The target is a putative bacterial pre-16S rRNA nuclease. The site in question spans loops and helices, where exposed hydrophobic side chains lie among several arginines. Every structure and binding effect described here is computed, and none has been measured.

Target sequence: MTVDFARRRGRVLGVDLGLQRTGLALSDELGLTTRGLDNLVPRSRAEDVAFLVALCREHGVVDVAVGLPLMPRSGDDSPMARRARGFAAALDDALKAAGLDVFVHLVDERGTSKEAAQRLVASDTKKRRRKELIDSEAARLLTEDVLARRR

Starting minibinder, 66 residues: SLEELFDLFKDDGDDEAFNILVELAEEAGIDFDYDTNLADETEFFKKNFPKLRKAYKKYIKKLKKQ

The two are predicted to dock like this:
Amino acid sequence: MTVDFARRRGRVLGVDLGLQRTGLALSDELGLTTRGLDNLVPRSRAEDVAFLVALCREHGVVDVAVGLPLMPRSGDDSPMARRARGFAAALDDALKAAGLDVFVHLVDERGTSKEAAQRLVASDTKKRRRKELIDSEAARLLTEDVLARRR
Amino acid sequence: SLEELFDLFKDDGDDEAFNILVELAEEAGIDFDYDTNLADETEFFKKNFPKLRKAYKKYIKKLKKQ
Repeated sequence: MTVDFARRRGRVLGVDLGLQRTGLALSDELGLTTRGLDNLVPRSRAEDVAFLVALCREHGVVDVAVGLPLMPRSGDDSPMARRARGFAAALDDALKAAGLDVFVHLVDERGTSKEAAQRLVASDTKKRRRKELIDSEAARLLTEDVLARRR
Repeated sequence: SLEELFDLFKDDGDDEAFNILVELAEEAGIDFDYDTNLADETEFFKKNFPKLRKAYKKYIKKLKKQ
């Protein structure tokens, strides 16, 4: 069967927005593997968006998964979710202004990405390094969610 | 306490602490700018601490009634 959307050529970039660190992950061009990238230390939204646009151009990214941390029970926007929506909108505008054909997806994070990432990071990792790895792993799981949508 | 909540936000980057602090600011009638960074947000909460403390007392009373 044809899988038009799932056969997009290009990488998926996962973005897990955080106050101290933004977790990043990148797929291969075929969407078969994912790997964590060095975390982004947040600056202004405009600066972070510009960095991600450059990253998308450099790596041939065609989809971006931005985590959406909705309120666990209600599904209402939390303040962090409002930040994520504003970020995704700014990123979408900047990608279009740069002439890049990139889809920005908001991915519901309720209890899955961060919790799963914590289980995957070894408990004997130093506290600071553990937090860095959890953020990268959370971004990787967001990337995999978008890739799964292709299948 | 409010101080502990703020320390979780500032030192650990705790998302839930951030969410609560922003909600306290909104309860106090203070506009929050989402298009900023951690340093500016830290100063914003420090600047408004007296108002946040009043909102925090209401927040704690609500939790006790639940």

In the starting design, binder F9, D15, F18, N19, V22 and L38 cover a patch formed by target L19, P79 and M80. Around it, binder E26, D35 and E41 form salt bridges with target R82, R45 and R83, respectively. Each candidate edits the running best, initially this design, and is compared with it.

The first candidate is Y34->V/L38->E. Binder Y34, in a loop, lies against target P79, R82 and R83 and hydrogen-bonds to R82, while binder L38 in helix 3 rests on target L19. The candidate ranks worse, and no reliable pose emerges. Losing the ring or placing a charge beside a leucine could each be responsible.

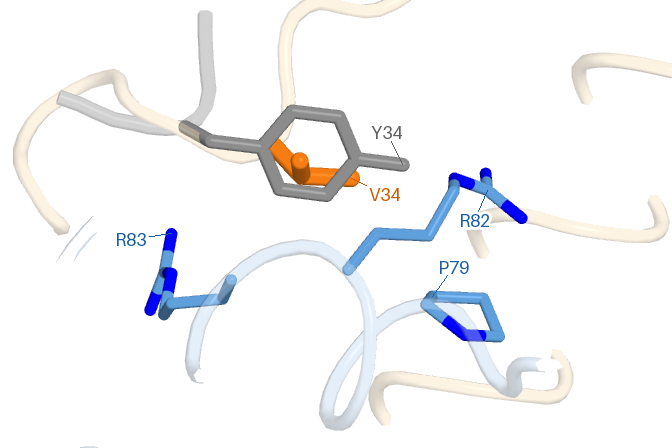
Y34->V beside target P79, R82 and R83, with the old side chain gray, the new one orange and target residues blue. In every panel, a dashed line is a polar contact in that particular model; the discussion ignores those that don't recur across predictions.

E41->Q removes the helix 3 charge that pairs with target R83. Predicted binding is improved, and this becomes the running best. Q41 only grazes target L19, but binder E23 now meets target P79 and binder D35 gains a backbone-to-backbone hydrogen bond with target R45, while binder Y34 stops packing against target R82. Releasing the salt bridge may let the binder settle more favorably.

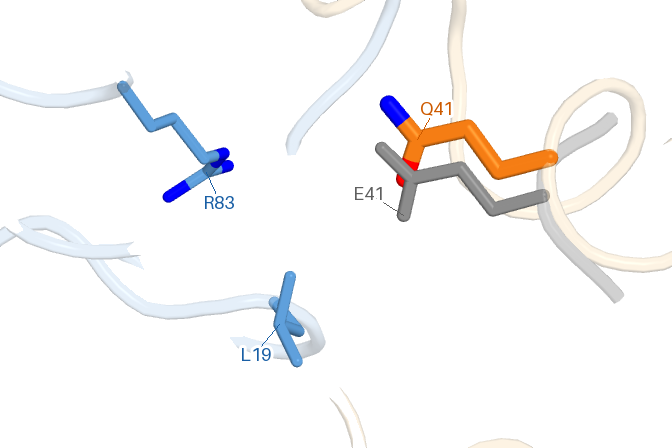
E41->Q with target L19 and R83.

In D12->N/N37->M, the helix 1 aspartate being replaced brushes target Q20, and the loop asparagine lies against target R43. The pair scores far below the running best and cannot be placed with confidence. The loop may need a small polar residue at 37, although the lost charge at 12 could also matter.

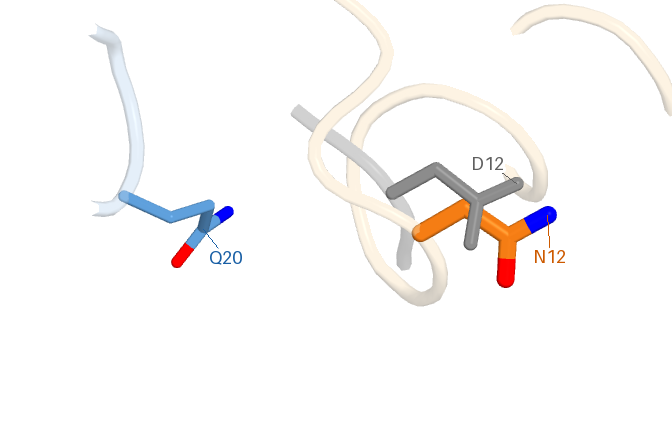
D12->N with target Q20.

E23->W/Y34->K changes two binder residues that touch target P79; Y34 also contacts target R83 and hydrogen-bonds to target R82. The predicted effect is strongly negative, leaving the pose uncertain. A lysine would plausibly be repelled by these arginines, and the tryptophan may crowd the proline.

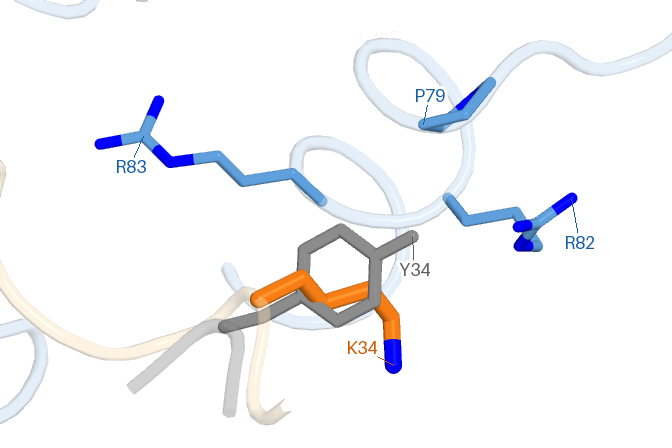
Y34->K with target P79, R82 and R83.

D15->E/Y34->F lengthens a helix 2 acid that rests on target M80 and removes the hydroxyl that bonds to target R82. It comes out ahead in the prediction, and both edits are carried forward. E15 still touches target M80, and F34 stays against target P79 and R83. The tyrosine's hydrogen bond therefore appears dispensable, though the gain cannot be assigned to either edit.

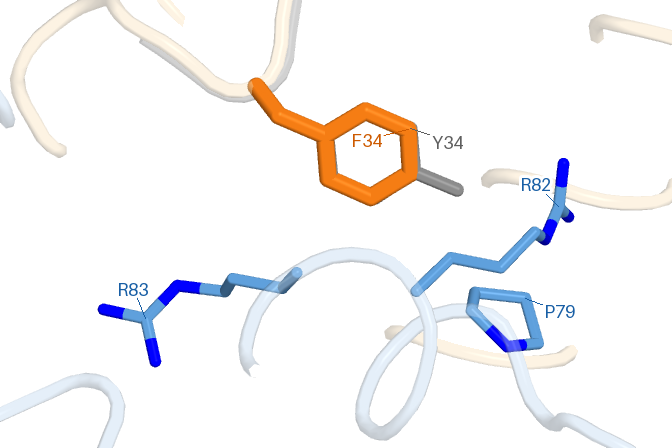
Y34->F with target P79, R82 and R83.

E15->R reverses the charge of the binder residue beside target M80. Predicted binding is reduced. The arginine keeps that contact and adds salt bridges to target D16 and E109 and a hydrogen bond to the backbone of target L17. These additions do not explain the decline; perhaps they fail to repay the cost of desolvating and ordering a long, charged side chain.

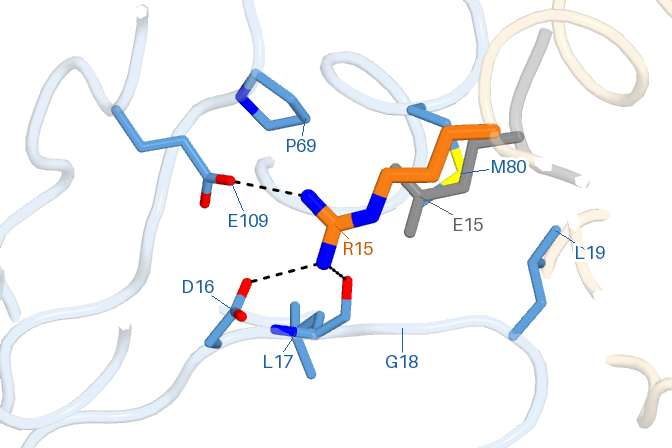
E15->R with target residues including D16, L17, M80 and E109.

Q41->M replaces a helix 3 residue that now has no persistent target contact. Predicted binding is essentially unchanged, and the edit is not kept. M41 skims target L19 and R83, binder N37 gains a hydrogen bond to the backbone of target R43, and binder F18 loses contact with target R83. These changes may offset one another.

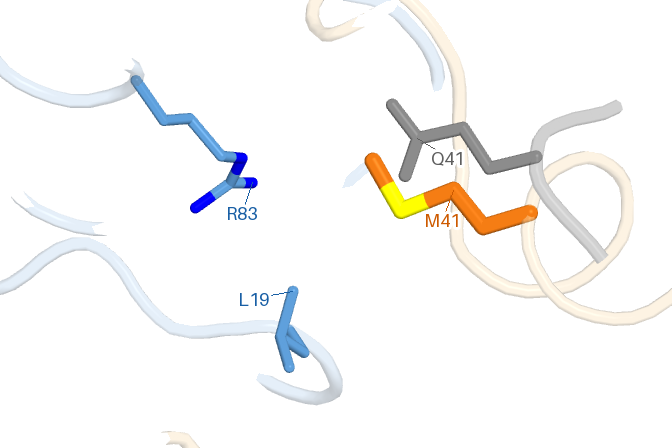
Q41->M with target L19 and R83.

D7->N neutralizes a helix 1 residue that makes no lasting contact with the target. The candidate scores about level with the running best, which is retained. N7 finds no partner either, suggesting that this charge matters little.

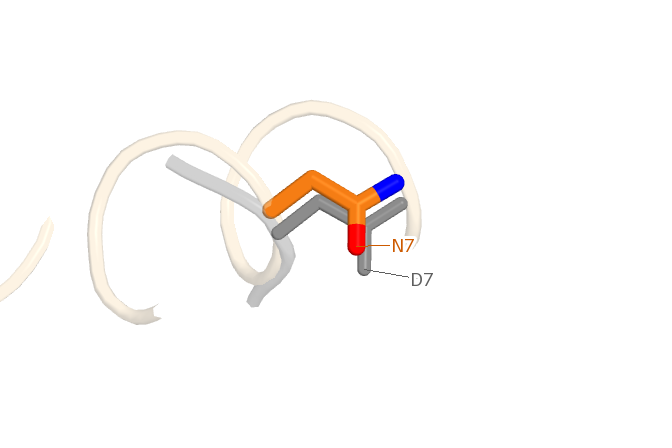
D7->N, with no target residue near enough to draw.

N19->H/E26->A alters helix 2, where binder N19 lies against target P79 and M80 and hydrogen-bonds to the M80 backbone, and binder E26 pairs with target R82. It ranks far worse, with no dependable pose. Alanine cannot form the salt bridge, and histidine may not reproduce the asparagine's bonding geometry.

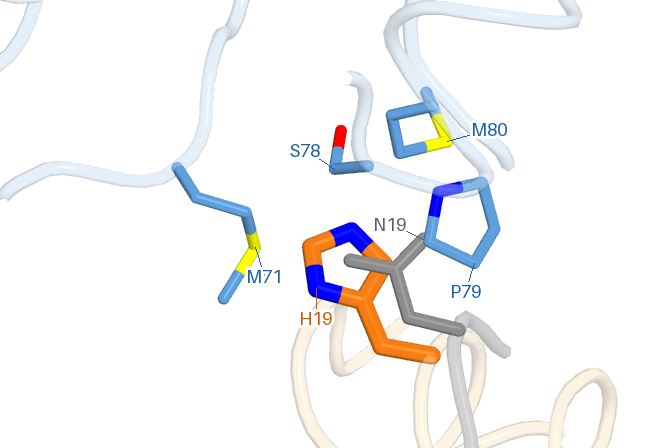
N19->H with target M71, S78, P79 and M80.

F18->Y/L38->A adds a hydroxyl to the helix 2 ring nestled among target L19, P79, M80 and R83, and trims a leucine that now only brushes target L19 and Q20. Predicted binding is greatly reduced, and the binder's placement is unclear. A hydroxyl may be costly in such nonpolar surroundings, but the shortened leucine could contribute.

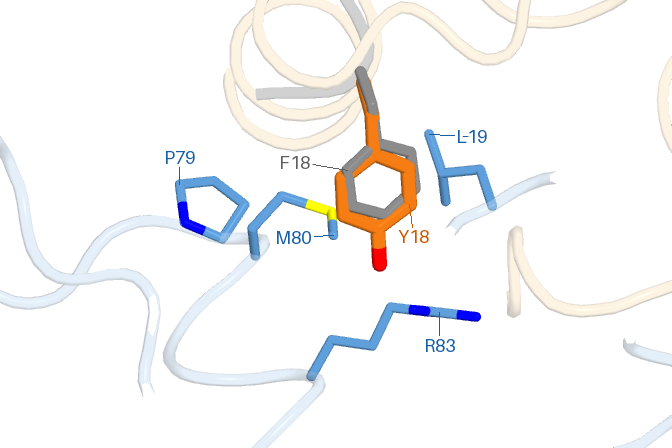
F18->Y with target L19, P79, M80 and R83.

F9->G/E26->D removes the helix 1 ring that covers target L19 and shortens the acid paired with target R82. The candidate falls far behind in the prediction and yields no trustworthy pose. Glycine gives up packing and tends to destabilize helices, while aspartate may be too short to reach the arginine.

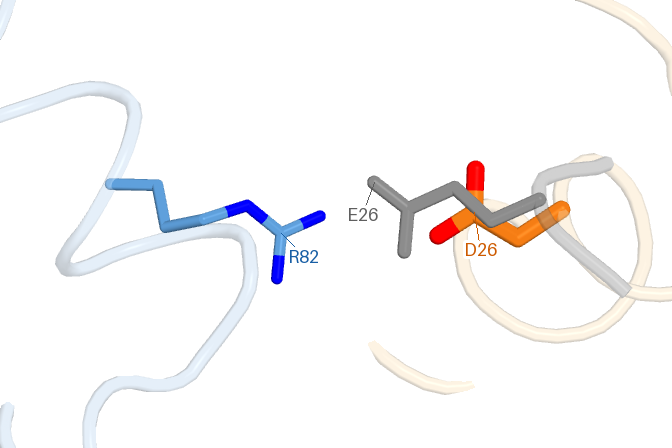
E26->D with target R82.

D14->M/V22->D edits a loop residue in light contact with target L19 and a helix 2 valine seated on target P79. It scores far below the running best, and the binding mode is unresolved. A carboxylate pressed against proline's nonpolar ring is a likely liability, though its effect is not separated from that of binder M14.

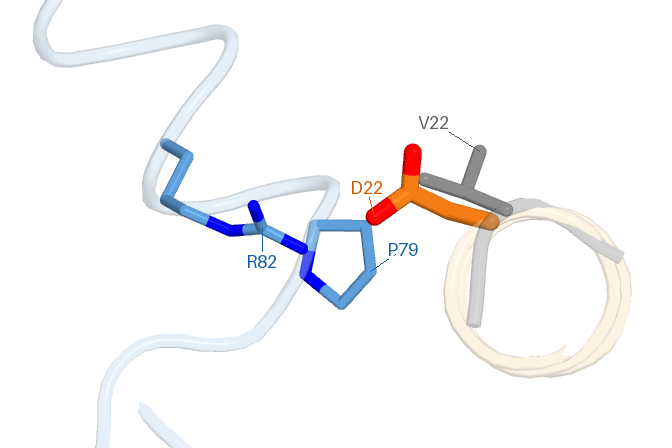
V22->D laid onto the earlier design's pose, with target P79 and R82.

E27->S/Q41->M combines a helix 2 edit with the methionine tried earlier; neither old residue touches the target consistently. The predicted effect is positive, and both edits enter the running best. S27 has no stable contact. As before, M41 skims target L19 and R83, binder N37 bonds to the target R43 backbone, and binder F18 leaves target R83. Because Q41->M alone is neutral, E27->S seems to make the difference, by itself or with M41, for reasons the contacts do not reveal.

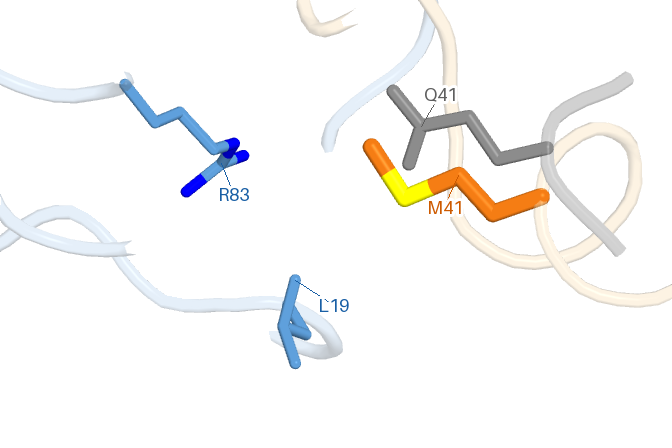
Q41->M beside target L19 and R83.

E15->Q/F18->V neutralizes the acid resting on target M80 and puts a small branched side chain in place of the ring that spans target L19, P79 and M80. The predicted effect is strongly negative, and no convincing pose is found. Valine is probably too small to bridge the three target residues and is less suited to a helix, although the loss of charge at binder position 15 may play a part.

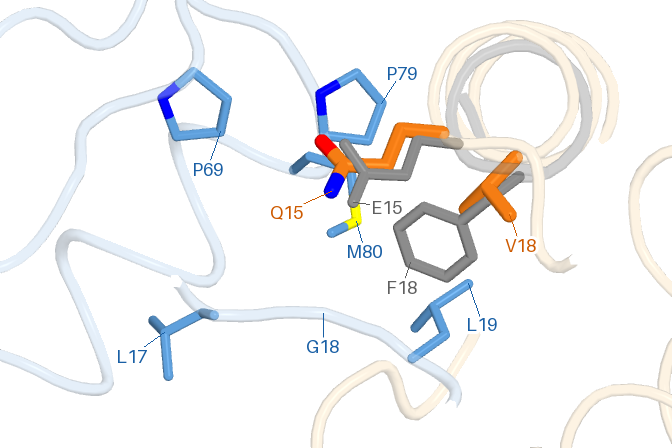
E15->Q/F18->V with target residues including L19, P79 and M80.

K10->E reverses a helix 1 charge that has no regular partner on the target. This candidate ranks worse. E10 makes only glancing contact with target Q20, and the bond from binder N37 to the target R43 backbone disappears. The edit may act indirectly, by shifting how the binder sits.

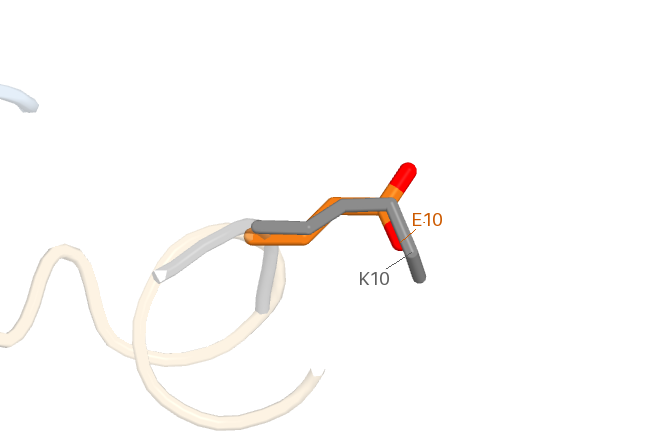
K10->E, with no target residue close enough to be shown.

D35->E/F49->W lengthens a loop acid and enlarges a helix 3 ring. Binder D35 engages target R45 through packing, a salt bridge and a hydrogen bond between their backbones, whereas binder F49 has no sustained contact with the target. The candidate scores above the running best and replaces it. E35 preserves all three interactions with target R45, and W49 likewise lacks a steady partner, so the contacts do not account for the gain. The longer acid may reach the arginine with less strain, or the tryptophan may support the binder's own fold.

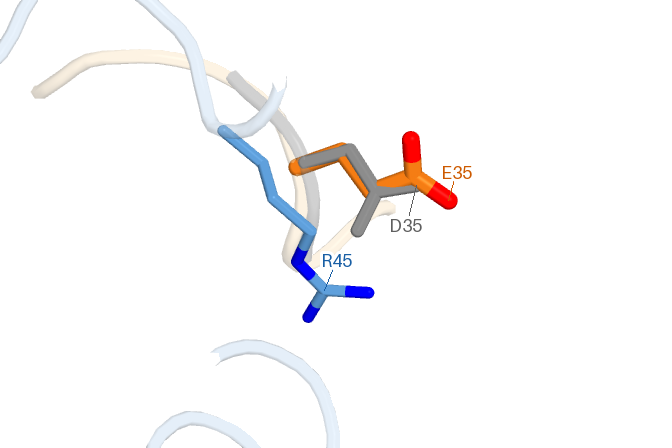
D35->E with target R45.

E26->A/L38->D takes away the acid paired with target R82 and introduces one in helix 3, where the leucine lightly touches target L19 and Q20. Predicted binding is greatly reduced. A26 keeps no lasting contact, and binder E23 takes over the salt bridge to target R82. D38 pairs with target R83 but also lies close to the like charge of target D48. Although binder K10 and F34 pick up contacts, binder E35 loses its backbone bond to target R45 and binder N37 comes away from target R43. Charge repulsion and the loosened loop probably outweigh the new salt bridges.

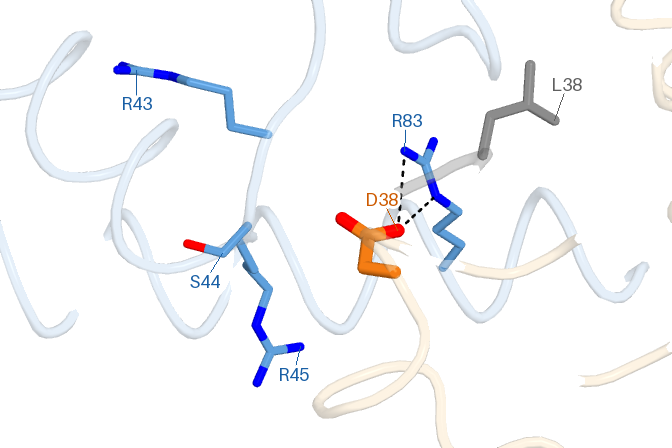
L38->D, with the old binder laid onto the new pose, beside target R43, S44, R45 and R83.

N19->Y/N37->D replaces two binder asparagines that hydrogen-bond to the target backbone: N19 at target M80, where it also covers target P79, and N37 at target R43. The candidate comes out far behind in the prediction. Y19 lies across target S78, P79 and M80 and bonds to S78 instead, while D37 merely grazes target R43. Binder E23 leaves target P79, and binder F34 no longer packs against target P79 or R83. New contacts with target Q20 and R83 appear not to make up for this. The bulky tyrosine may displace its neighbors, and an aspartate side chain cannot donate a hydrogen bond as an amide can.

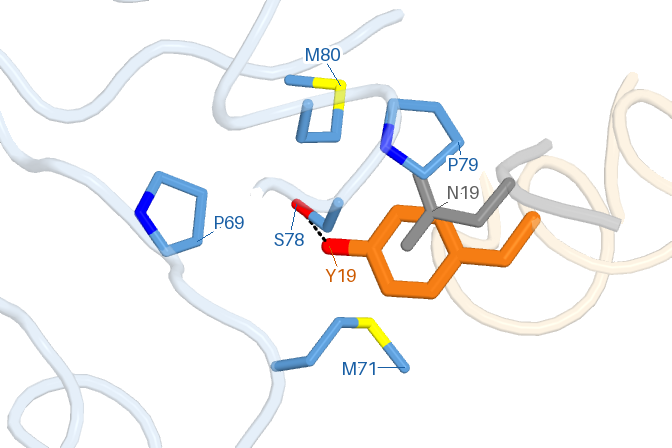
N19->Y with target residues including S78, P79 and M80.

F34->L/N37->I makes two loop positions aliphatic. Binder F34 lies against target P79 and R83, and binder N37 touches target R43 and bonds to its backbone. The pair ranks far worse. L34 contacts target R82 and R83 but not P79, and I37 has no consistent partner. Binder L38 now meets target R83, while binder E35 loses its backbone bond to target R45. A flat ring at 34, an amide at 37, or both may be needed to hold this loop against the target.

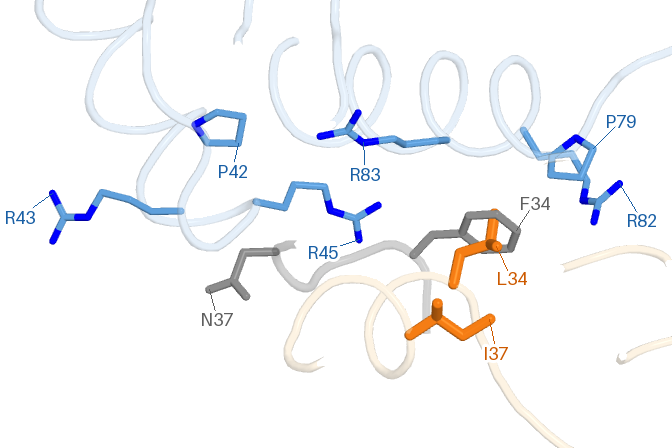
F34->L/N37->I with target P42, R43, R45, P79, R82 and R83.

The best design overall is the one produced by D35->E/F49->W. Relative to the start it carries D15->E/E27->S/Y34->F/D35->E/E41->M/F49->W. It ranks far better than the starting design, and its interface is predicted with confidence.

Final sequence: SLEELFDLFKDDGDEEAFNILVELAESAGIDFDFETNLADMTEFFKKNWPKLRKAYKKYIKKLKKQ

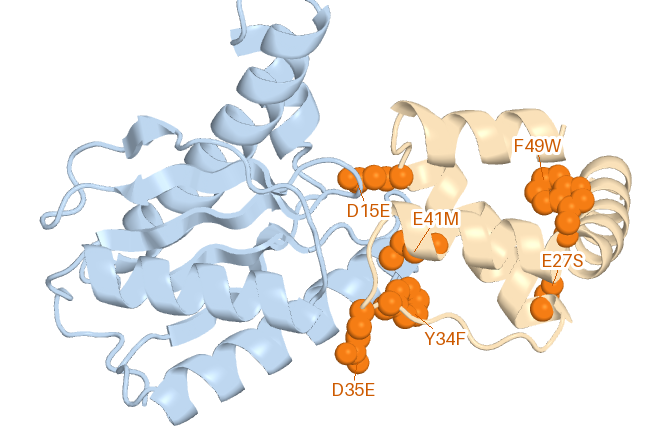
The final complex, with the target pale blue, the binder pale orange and the side chains that differ from the start as orange spheres.

For this target, the predictions favor a binder that covers target L19, P79 and M80 with nonpolar side chains. Binder F18 spans all three, F9 adds cover on target L19, V22 sits on target P79, and an aromatic ring at 34, which needs no hydroxyl, lies against target P79 and R83. Binder E15 and E23 flank this patch. The favored polar contacts include several to the target backbone: binder N19 bonds to target M80, N37 to target R43, and the main chain of E35 to target R45. Binder D11 also keeps a backbone hydrogen bond with target Q20. Glutamates at binder positions 26 and 35 pair with target R82 and R45, whereas an uncharged residue is preferred at 41, so not every target arginine calls for an acid.

The predictions disfavor arginine at binder position 15 and glutamate at 10, each tested alone. With less certainty, because the edits come in pairs, they also argue against removing the rings at 9, 18 or 34, adding a hydroxyl at 18, placing an acid at 22 or 38, shortening E26, or replacing either N19 or N37. Overall, they favor keeping the hydrophobic cover and the backbone hydrogen bonds over adding salt bridges.